# A minibinder against a fungal kinesin light chain

The target was a kinesin light chain from leotiomyceta, possibly a single domain of that protein. Its binding site spanned several helices and adjoining loops, mixing aromatic side chains with many serines and asparagines.

Target sequence: METRKRVLGEEHPDTLSSVDNLVSTFLNQGRWKEAEGLGVQVMETRKRVLGEEHPSTLTSMANLASTFWNQGRWKEAEELGVQVMETRRRVVGEEHPDTLNSMNNLAFTLNSQGRDEEAILLQKKCFRLRKQVLGPQHPYTISSLGVLNEWLPENMGISV

Starting design: MRSFIFLFQDPNGEFNWQPIRADDGDDPDEIRREAYRPLERIRRYDRSDSDDDDDSDDSEFRILGIRRIR

Predicted structure:
């Protein structure tokens, strides 16, 4: 009869969801470092309680990667982003919308590091799959195309 | 016209990136209004097989940050 019951209560899904709401509130207020602190805590707890490949754990990792990106910490964002994308590809498949969101987010991280060719290739794959899975009119498909047109050099014949 | 990228939280709690363009990129209220257009479309595509109206489901979507990209 111990402190373990109290620790398990703090790891309850409802408690973790309340922390997620705080993370979102901090992000909305531009408080990236405070959001990071809670985001790390939620991610680590979910890894232990639900497992590293659980959808909620992967969402926590993806959100932390986005938080790093906004702080200019491209390498840390990439490390988590690759892990999330590769895990999703394996667990839910390459064409799953969550996997495609991971591709999109990783492409932005690569682009921020000046790795333009890698970012373009990944976004092309993301666009192709989004068009196939979600349809050509889906907002995410249109978003990927718009990003590609922004990243591709004007002299590549895109405007023809 | 100016291009921006914004971070929003979708209904599953995941942060997503969405580009937007605004003709007057110096007006914060216009930029937010332009960001809500694609969010509204995304909400409709993410609806859970709604047989009902979707007009009363005002935004659980939250804009978490906006950055200019060019």
């Amino acid at each position: 009869m111990e402190t373990r019951k109290r620790v398990l209560g703090e790891e309850h899904p409802d408690t973790l969801s309340s922390v997620d709401n705080l993370v979102s509130t901090f992000l909305n207020q531009g408080r990236w470092k405070e959001a990071e602190g809670l985001g790390v805590q939620v991610m680590e707890t979910r890894k232990r309680v639900l497992g590293e490949e659980h959808p909620s754990t992967l969402t926590s990792m993806a959100n932390l990667a986005s938080t790093f990106w906004n702080q200019g910490r491209w390498k840390e964002a990439e490390e988590l982003g690759v892990q999330v994308m590769e895990t999703r590809r394996r667990v839910v498949g390459e064409e799953h919308p969550d996997t495609l969101n991971s591709m999109n987010n990783l492409a932005f991280t690569l682009n921020s590091q000046g790795r333009d060719e890698e970012a373009i290739l990944l976004q092309k794959k993301c666009f192709r799959l989004r068009k196939q899975v979600l349809g050509p009119q889906h907002p995410y498909t249109i978003s990927s195309l718009g990003v590609l047109n922004e990243w591709l050099p004007e002299n590549m014949g895109i405007s023809v | 016209m100016r291009s921006f990228i914004f971070l929003f939280q979708d209904p599953n709690g995941e942060f997503n990136w969405q580009p937007i363009r605004a003709d007057d990129g110096d007006d914060p209220d216009e930029i937010r209004r332009e960001a809500y257009r694609p969010l509204e479309r995304i909400r409709r595509y993410d609806r859970s097989d709604s047989d009902d109206d979707d007009d009363s489901d005002d935004s659980e979507f939250r804009i978490l940050g906006i950055r200019r990209i060019r």

The 70-residue binder faced this site with three strands and a helix. Each round modified the incumbent, the best design so far. However plausible, the structures and binding effects described here were computed, never measured.

## The first two strands

Round 1 replaced F with Y at position 8, and predicted affinity was essentially unchanged. In the binder's first strand, F8 had only grazed target Y140, whereas the new hydroxyl allowed a hydrogen bond to it. Other contacts shifted without net benefit, and the incumbent stayed.

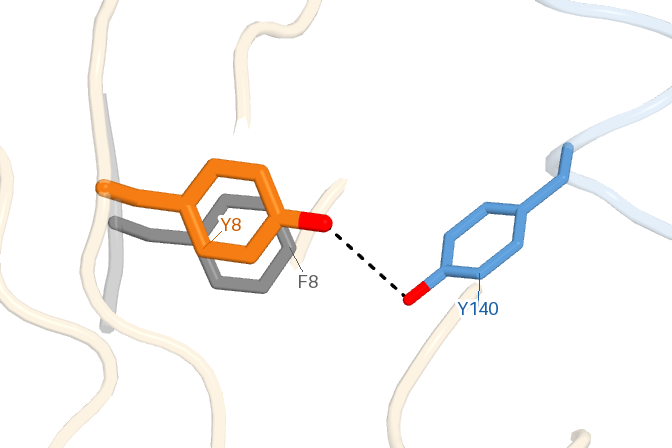
F to Y at position 8 beside target Y140, with the old side chain gray, the new one orange and target residues blue. Throughout, dashed lines are the polar contacts of just the one model drawn; the text counts only contacts that most of the models share.

Round 2, R to H at position 21, ranked level with the incumbent and was not kept. The shorter histidine gave up the second strand's salt bridge to target E150, suggesting that this charge pair contributed little.

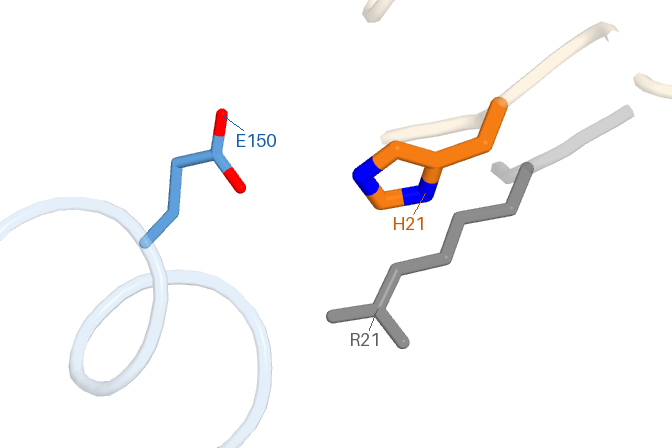
R to H at position 21, near target E150.

## The strands and their flanking helix

Round 3 combined F to N at position 15, I to Q at 42 and L to M at 64, and ranked worse. Binder F15, in the second strand, had rested against target L27, N63 and S66. The helix's I42 had covered target P139 and Y140, and the third strand's L64 met target L27. The discarded variant could not be placed reliably, perhaps because amides had replaced nonpolar packing groups.

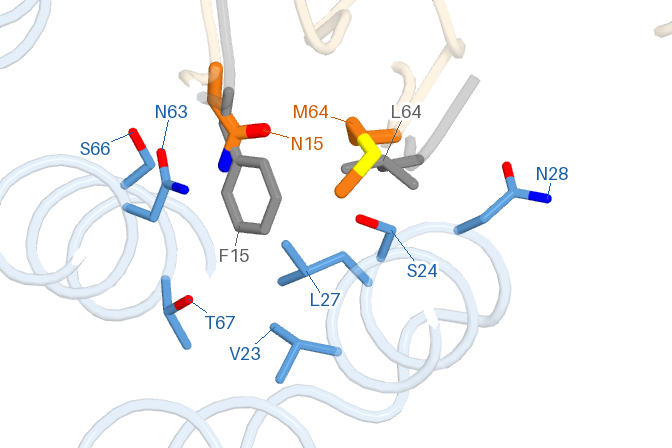
F to N at position 15 and L to M at 64, with target L27, N63 and S66.

Round 4 tried F to L at position 15, P to V at 38 and R to L at 67, with no real change in predicted binding. Binder L15 preserved the phenylalanine's packing and its backbone hydrogen bond to target N63, so a ring seemed dispensable. Position 38 made no lasting contact, while the third strand's L67 still touched target W69 but lost the hydrogen bond to target N70's backbone. None was adopted.

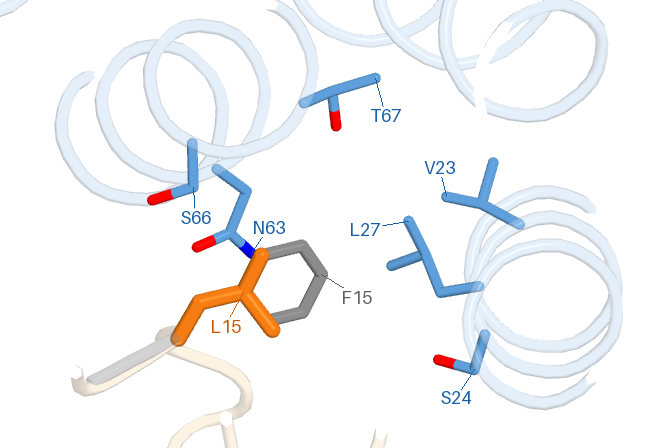
F to L at position 15, among target L27, N63 and S66.

With I to V at position 5 in round 5, predicted affinity increased. Both side chains lay against target W69 and F108, so the contacts did not explain the gain. Valine, a good strand former, may simply have fitted this aromatic patch more comfortably. The variant became the incumbent.

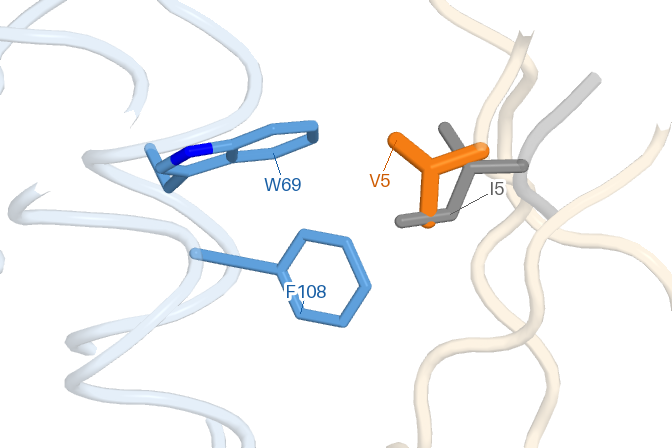
I to V at position 5, against target W69 and F108.

Round 6 made E to K at position 14, F to D at 15 and Q to V at 18, and ranked far worse. In the second strand, E14 had paired with target R88 while lying near the like-charged target D98, and Q18 had hydrogen-bonded to target S143. The rejected variant had no dependable binding geometry. Burying an aspartate where F15 had met target V23 and L27 was a plausible cause.

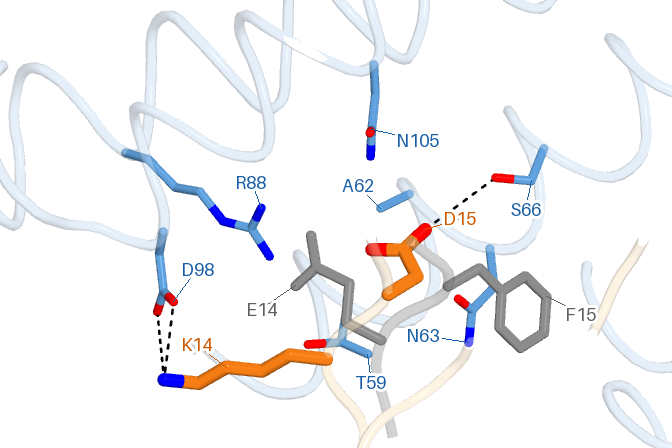
F to D at position 15 and E to K at 14, with target N63, S66, R88 and D98.

## The third strand and other outer contacts

The modelled interaction held steady in round 7, after R to I at position 41, R to L at 62 and R to K at 67. Binder I41 settled onto target P139, and L62 traded a hydrogen bond to target T25 for packing against target S24 and N28. Binder K67 retained the arginine's contacts except with target W74. These outer positions appeared tolerant, and the incumbent remained.

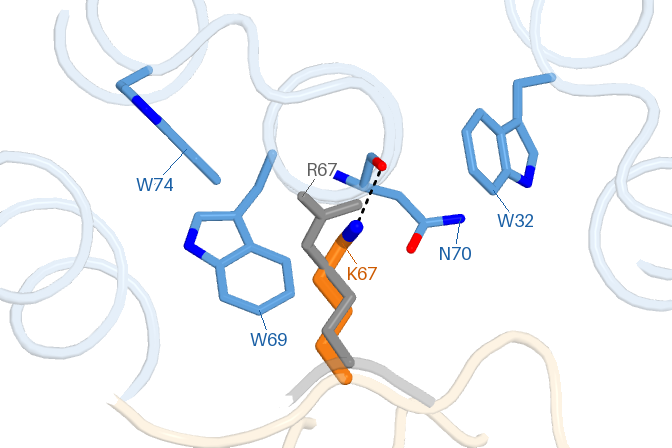
R to K at position 67, with target W69, N70 and W74.

Round 8 introduced Q to S at position 18, I to Y at 63 and L to Y at 64, and predicted affinity decreased sharply. Binder I63 had made a backbone hydrogen bond to target N28, with L64 fitted against target S24 and L27. Bulky rings may have crowded this edge, though shortening Q18 could also have mattered. The variant's position was uncertain, and it was dropped.

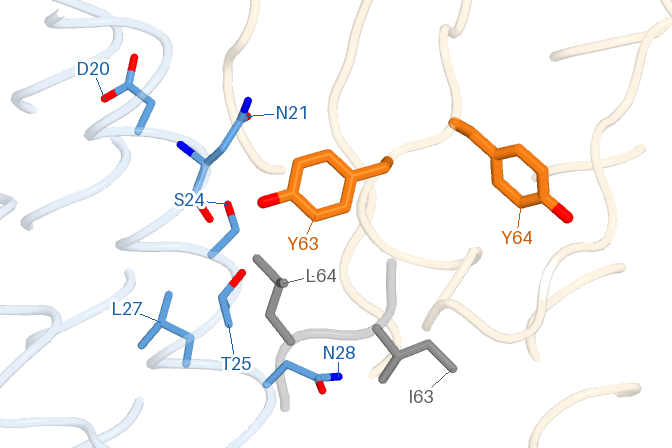
I to Y at position 63 and L to Y at 64, overlaid on the earlier design's pose near target S24, L27 and N28.

Round 9, with F to E at position 15, R to L at 41 and R to S at 70, underperformed in silico and was set aside. Binder R41 had only brushed target P139, while the loop residue R70 had hydrogen-bonded to target N111's backbone. No trustworthy arrangement emerged. As with asparagine and aspartate, a polar side chain at 15 seemed the likeliest liability.

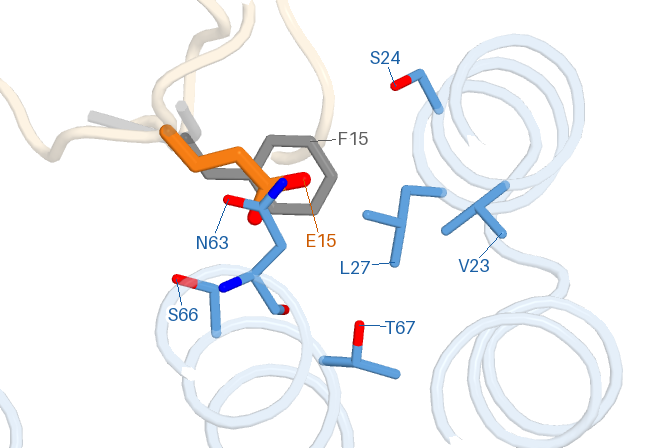
F to E at position 15, among target V23, L27 and N63.

Predicted binding was much weaker in round 10, which made V to P at position 5, D to P at 10 and Y to N at 45. Binder V5 had occupied the aromatic patch, D10 had skimmed target Y140, and the helix's Y45 had covered target H138 and P139. The discarded variant gave no convincing complex. Proline lacks a backbone amide hydrogen and may have disrupted the first strand, while asparagine offered less packing surface than tyrosine.

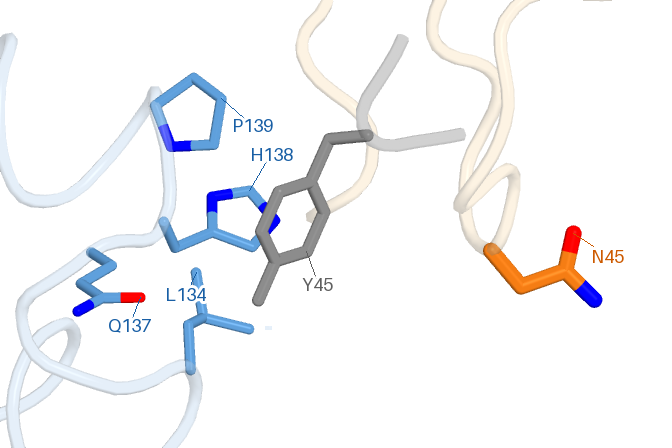
Y to N at position 45, overlaid on the earlier design's pose beside target H138 and P139.

## The second strand and its neighbours

Round 11 brought E to K at position 14, W to M at 17 and Q to V at 18, and outperformed the incumbent in silico, replacing it. Binder K14 formed a salt bridge with target D98, turning a likely repulsion into attraction while giving up target R88. Flexible M17 kept the tryptophan's packing against target S66, W69, N105 and F108, and its backbone hydrogen-bonded to target N104. Binder V18 left target S143 to lean on target Y140. No single replacement could be credited, but K14 and V18 had also appeared in round 6, which further implicated D15 there.

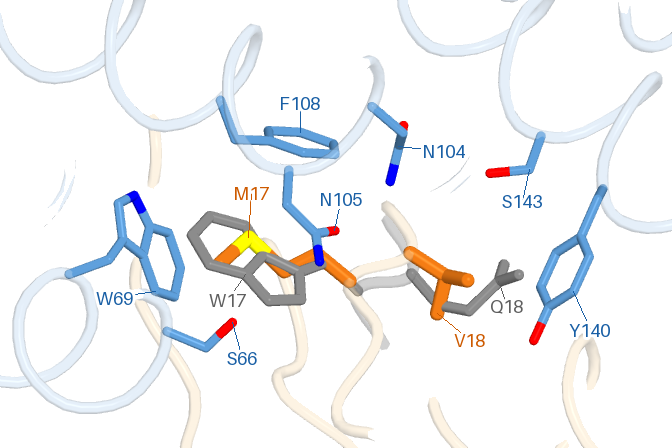
W to M at position 17 and Q to V at 18, with target W69, N104, F108 and Y140.

Round 12 tested V to Q at position 18, R to W at 41 and L to I at 64, and ranked about the same. Binder Q18 regained target S143, W41 extended from target P139 to I142, and I64 kept target L27 but lost S24. A broader contact evidently did not guarantee a gain, and the incumbent stood.

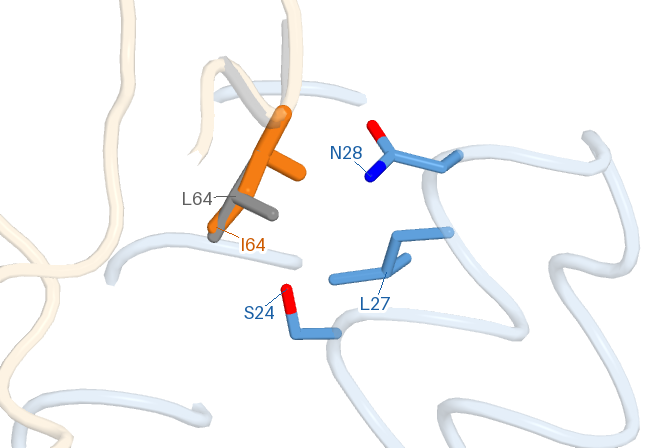
L to I at position 64, near target S24, L27 and N28.

Predicted affinity scarcely moved in round 13, with I to W at position 66, which was not retained. Both third-strand side chains made only glancing contact with target N70, so the added bulk apparently found nothing to fill.

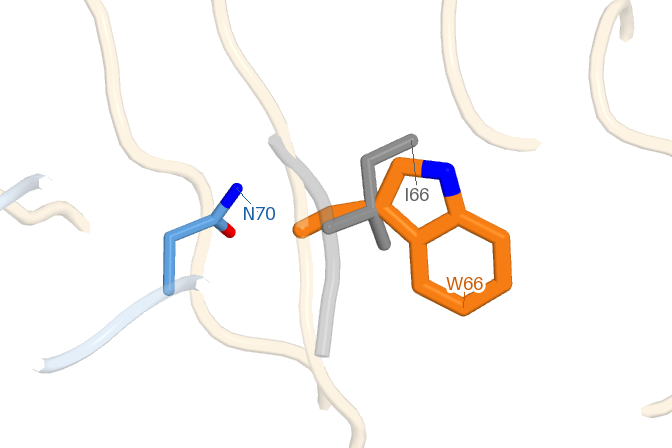
I to W at position 66, near target N70.

In round 14, M to K at position 17, V to I at 18 and I to V at 42 made the modelled interaction far weaker. The rejected variant could not be positioned with confidence. The replacements at binder positions 18 and 42, both beside target Y140, were conservative. Suspicion therefore fell on K17, which would put a charge where methionine had packed against target W69 and F108.

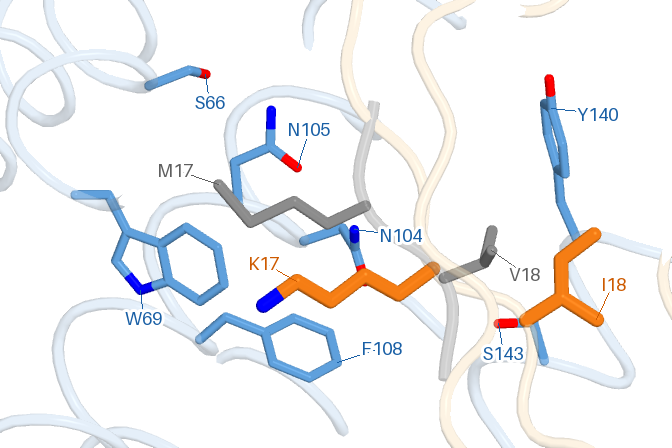
M to K at position 17 and V to I at 18, with target W69, F108 and Y140.

Round 15 joined V to H at position 18, P to K at 19 and R to E at 44, and predicted binding was stronger. Binder H18 hydrogen-bonded to target P139's backbone while packing against target Y140 and S143. Binder K19, with the backbone amide hydrogen that proline lacked, hydrogen-bonded to target S143 and stretched across target G146, V147 and E150. Position 44 stayed clear of the target, so the strand pair probably supplied the gain. All three were carried forward.

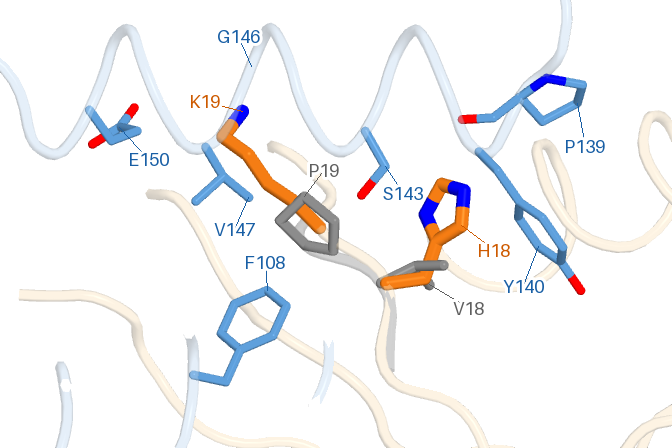
P to K at position 19 and V to H at 18, along target P139, Y140, S143 and V147.

## Both margins of the site

Round 16 made F to L at position 15, Y to H at 45 and R to G at 62, and predicted affinity decreased greatly. Binder L15 gained backbone hydrogen bonds but lost target L27. Binder H45 abandoned target Q137, H138 and P139, and G62 relinquished hydrogen bonds to target S24 and T25. Since L15 had been tolerated earlier, releasing both margins was the likelier cause. The incumbent was kept.

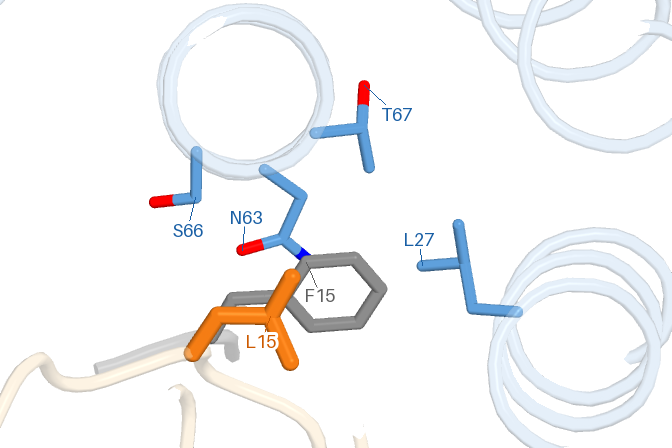
F to L at position 15, with target L27, N63 and S66.

Round 17, with N to H at position 16, G to A at 65 and I to M at 69, ranked better and was adopted. Binder H16 kept the hydrogen bond to target N101 and added packing against target Y140. The third strand's A65 reached target W32 with its methyl group, and the loop's M69 met target E150. Any of these modest additions may have helped.

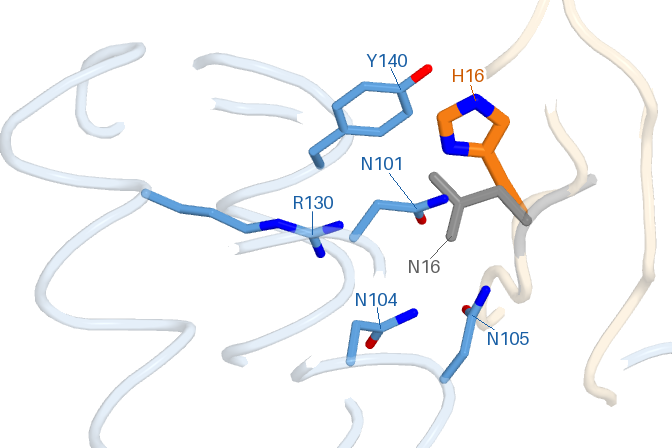
N to H at position 16, with target N101 and Y140.

## The whole interface

The round 17 design was the overall best, ranking far better than the start, with a confidently predicted interface.

Final design: MRSFVFLFQDPNGKFHMHKIRADDGDDPDEIRREAYRPLERIREYDRSDSDDDDDSDDSEFRILAIRRMR

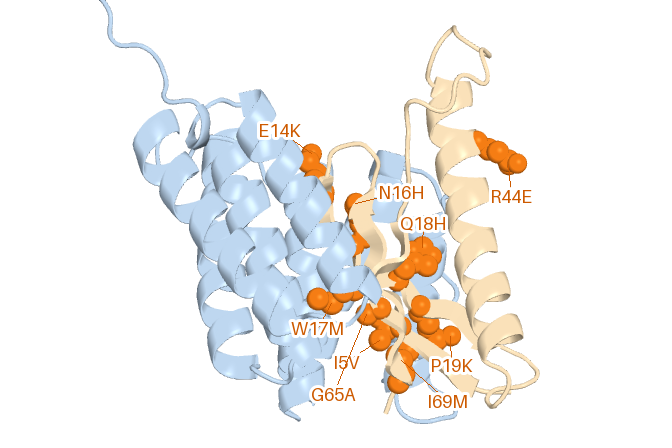
The final complex, with the target pale blue, the binder pale orange and side chains that differ from the start as orange spheres.

The predictions favored a second strand whose backbone hydrogen-bonded to target N63, N101, N104, N105 and S143. They favored nonpolar side chains around it: valine at binder position 5 and methionine at 17 against target W69 and F108, and phenylalanine at 15 by target L27. Lysines at 14 and 19 and histidines at 16 and 18 belonged to improved combinations, though none was tested alone. At the margins, the preferred designs retained binder I42 and Y45 over target P139, and L64 against target L27.

Judging from combined replacements, the predictions argued against polar residues at binder position 15, lysine at 17, prolines in the first strand, paired tyrosines at 63 and 64, and smaller residues at 45.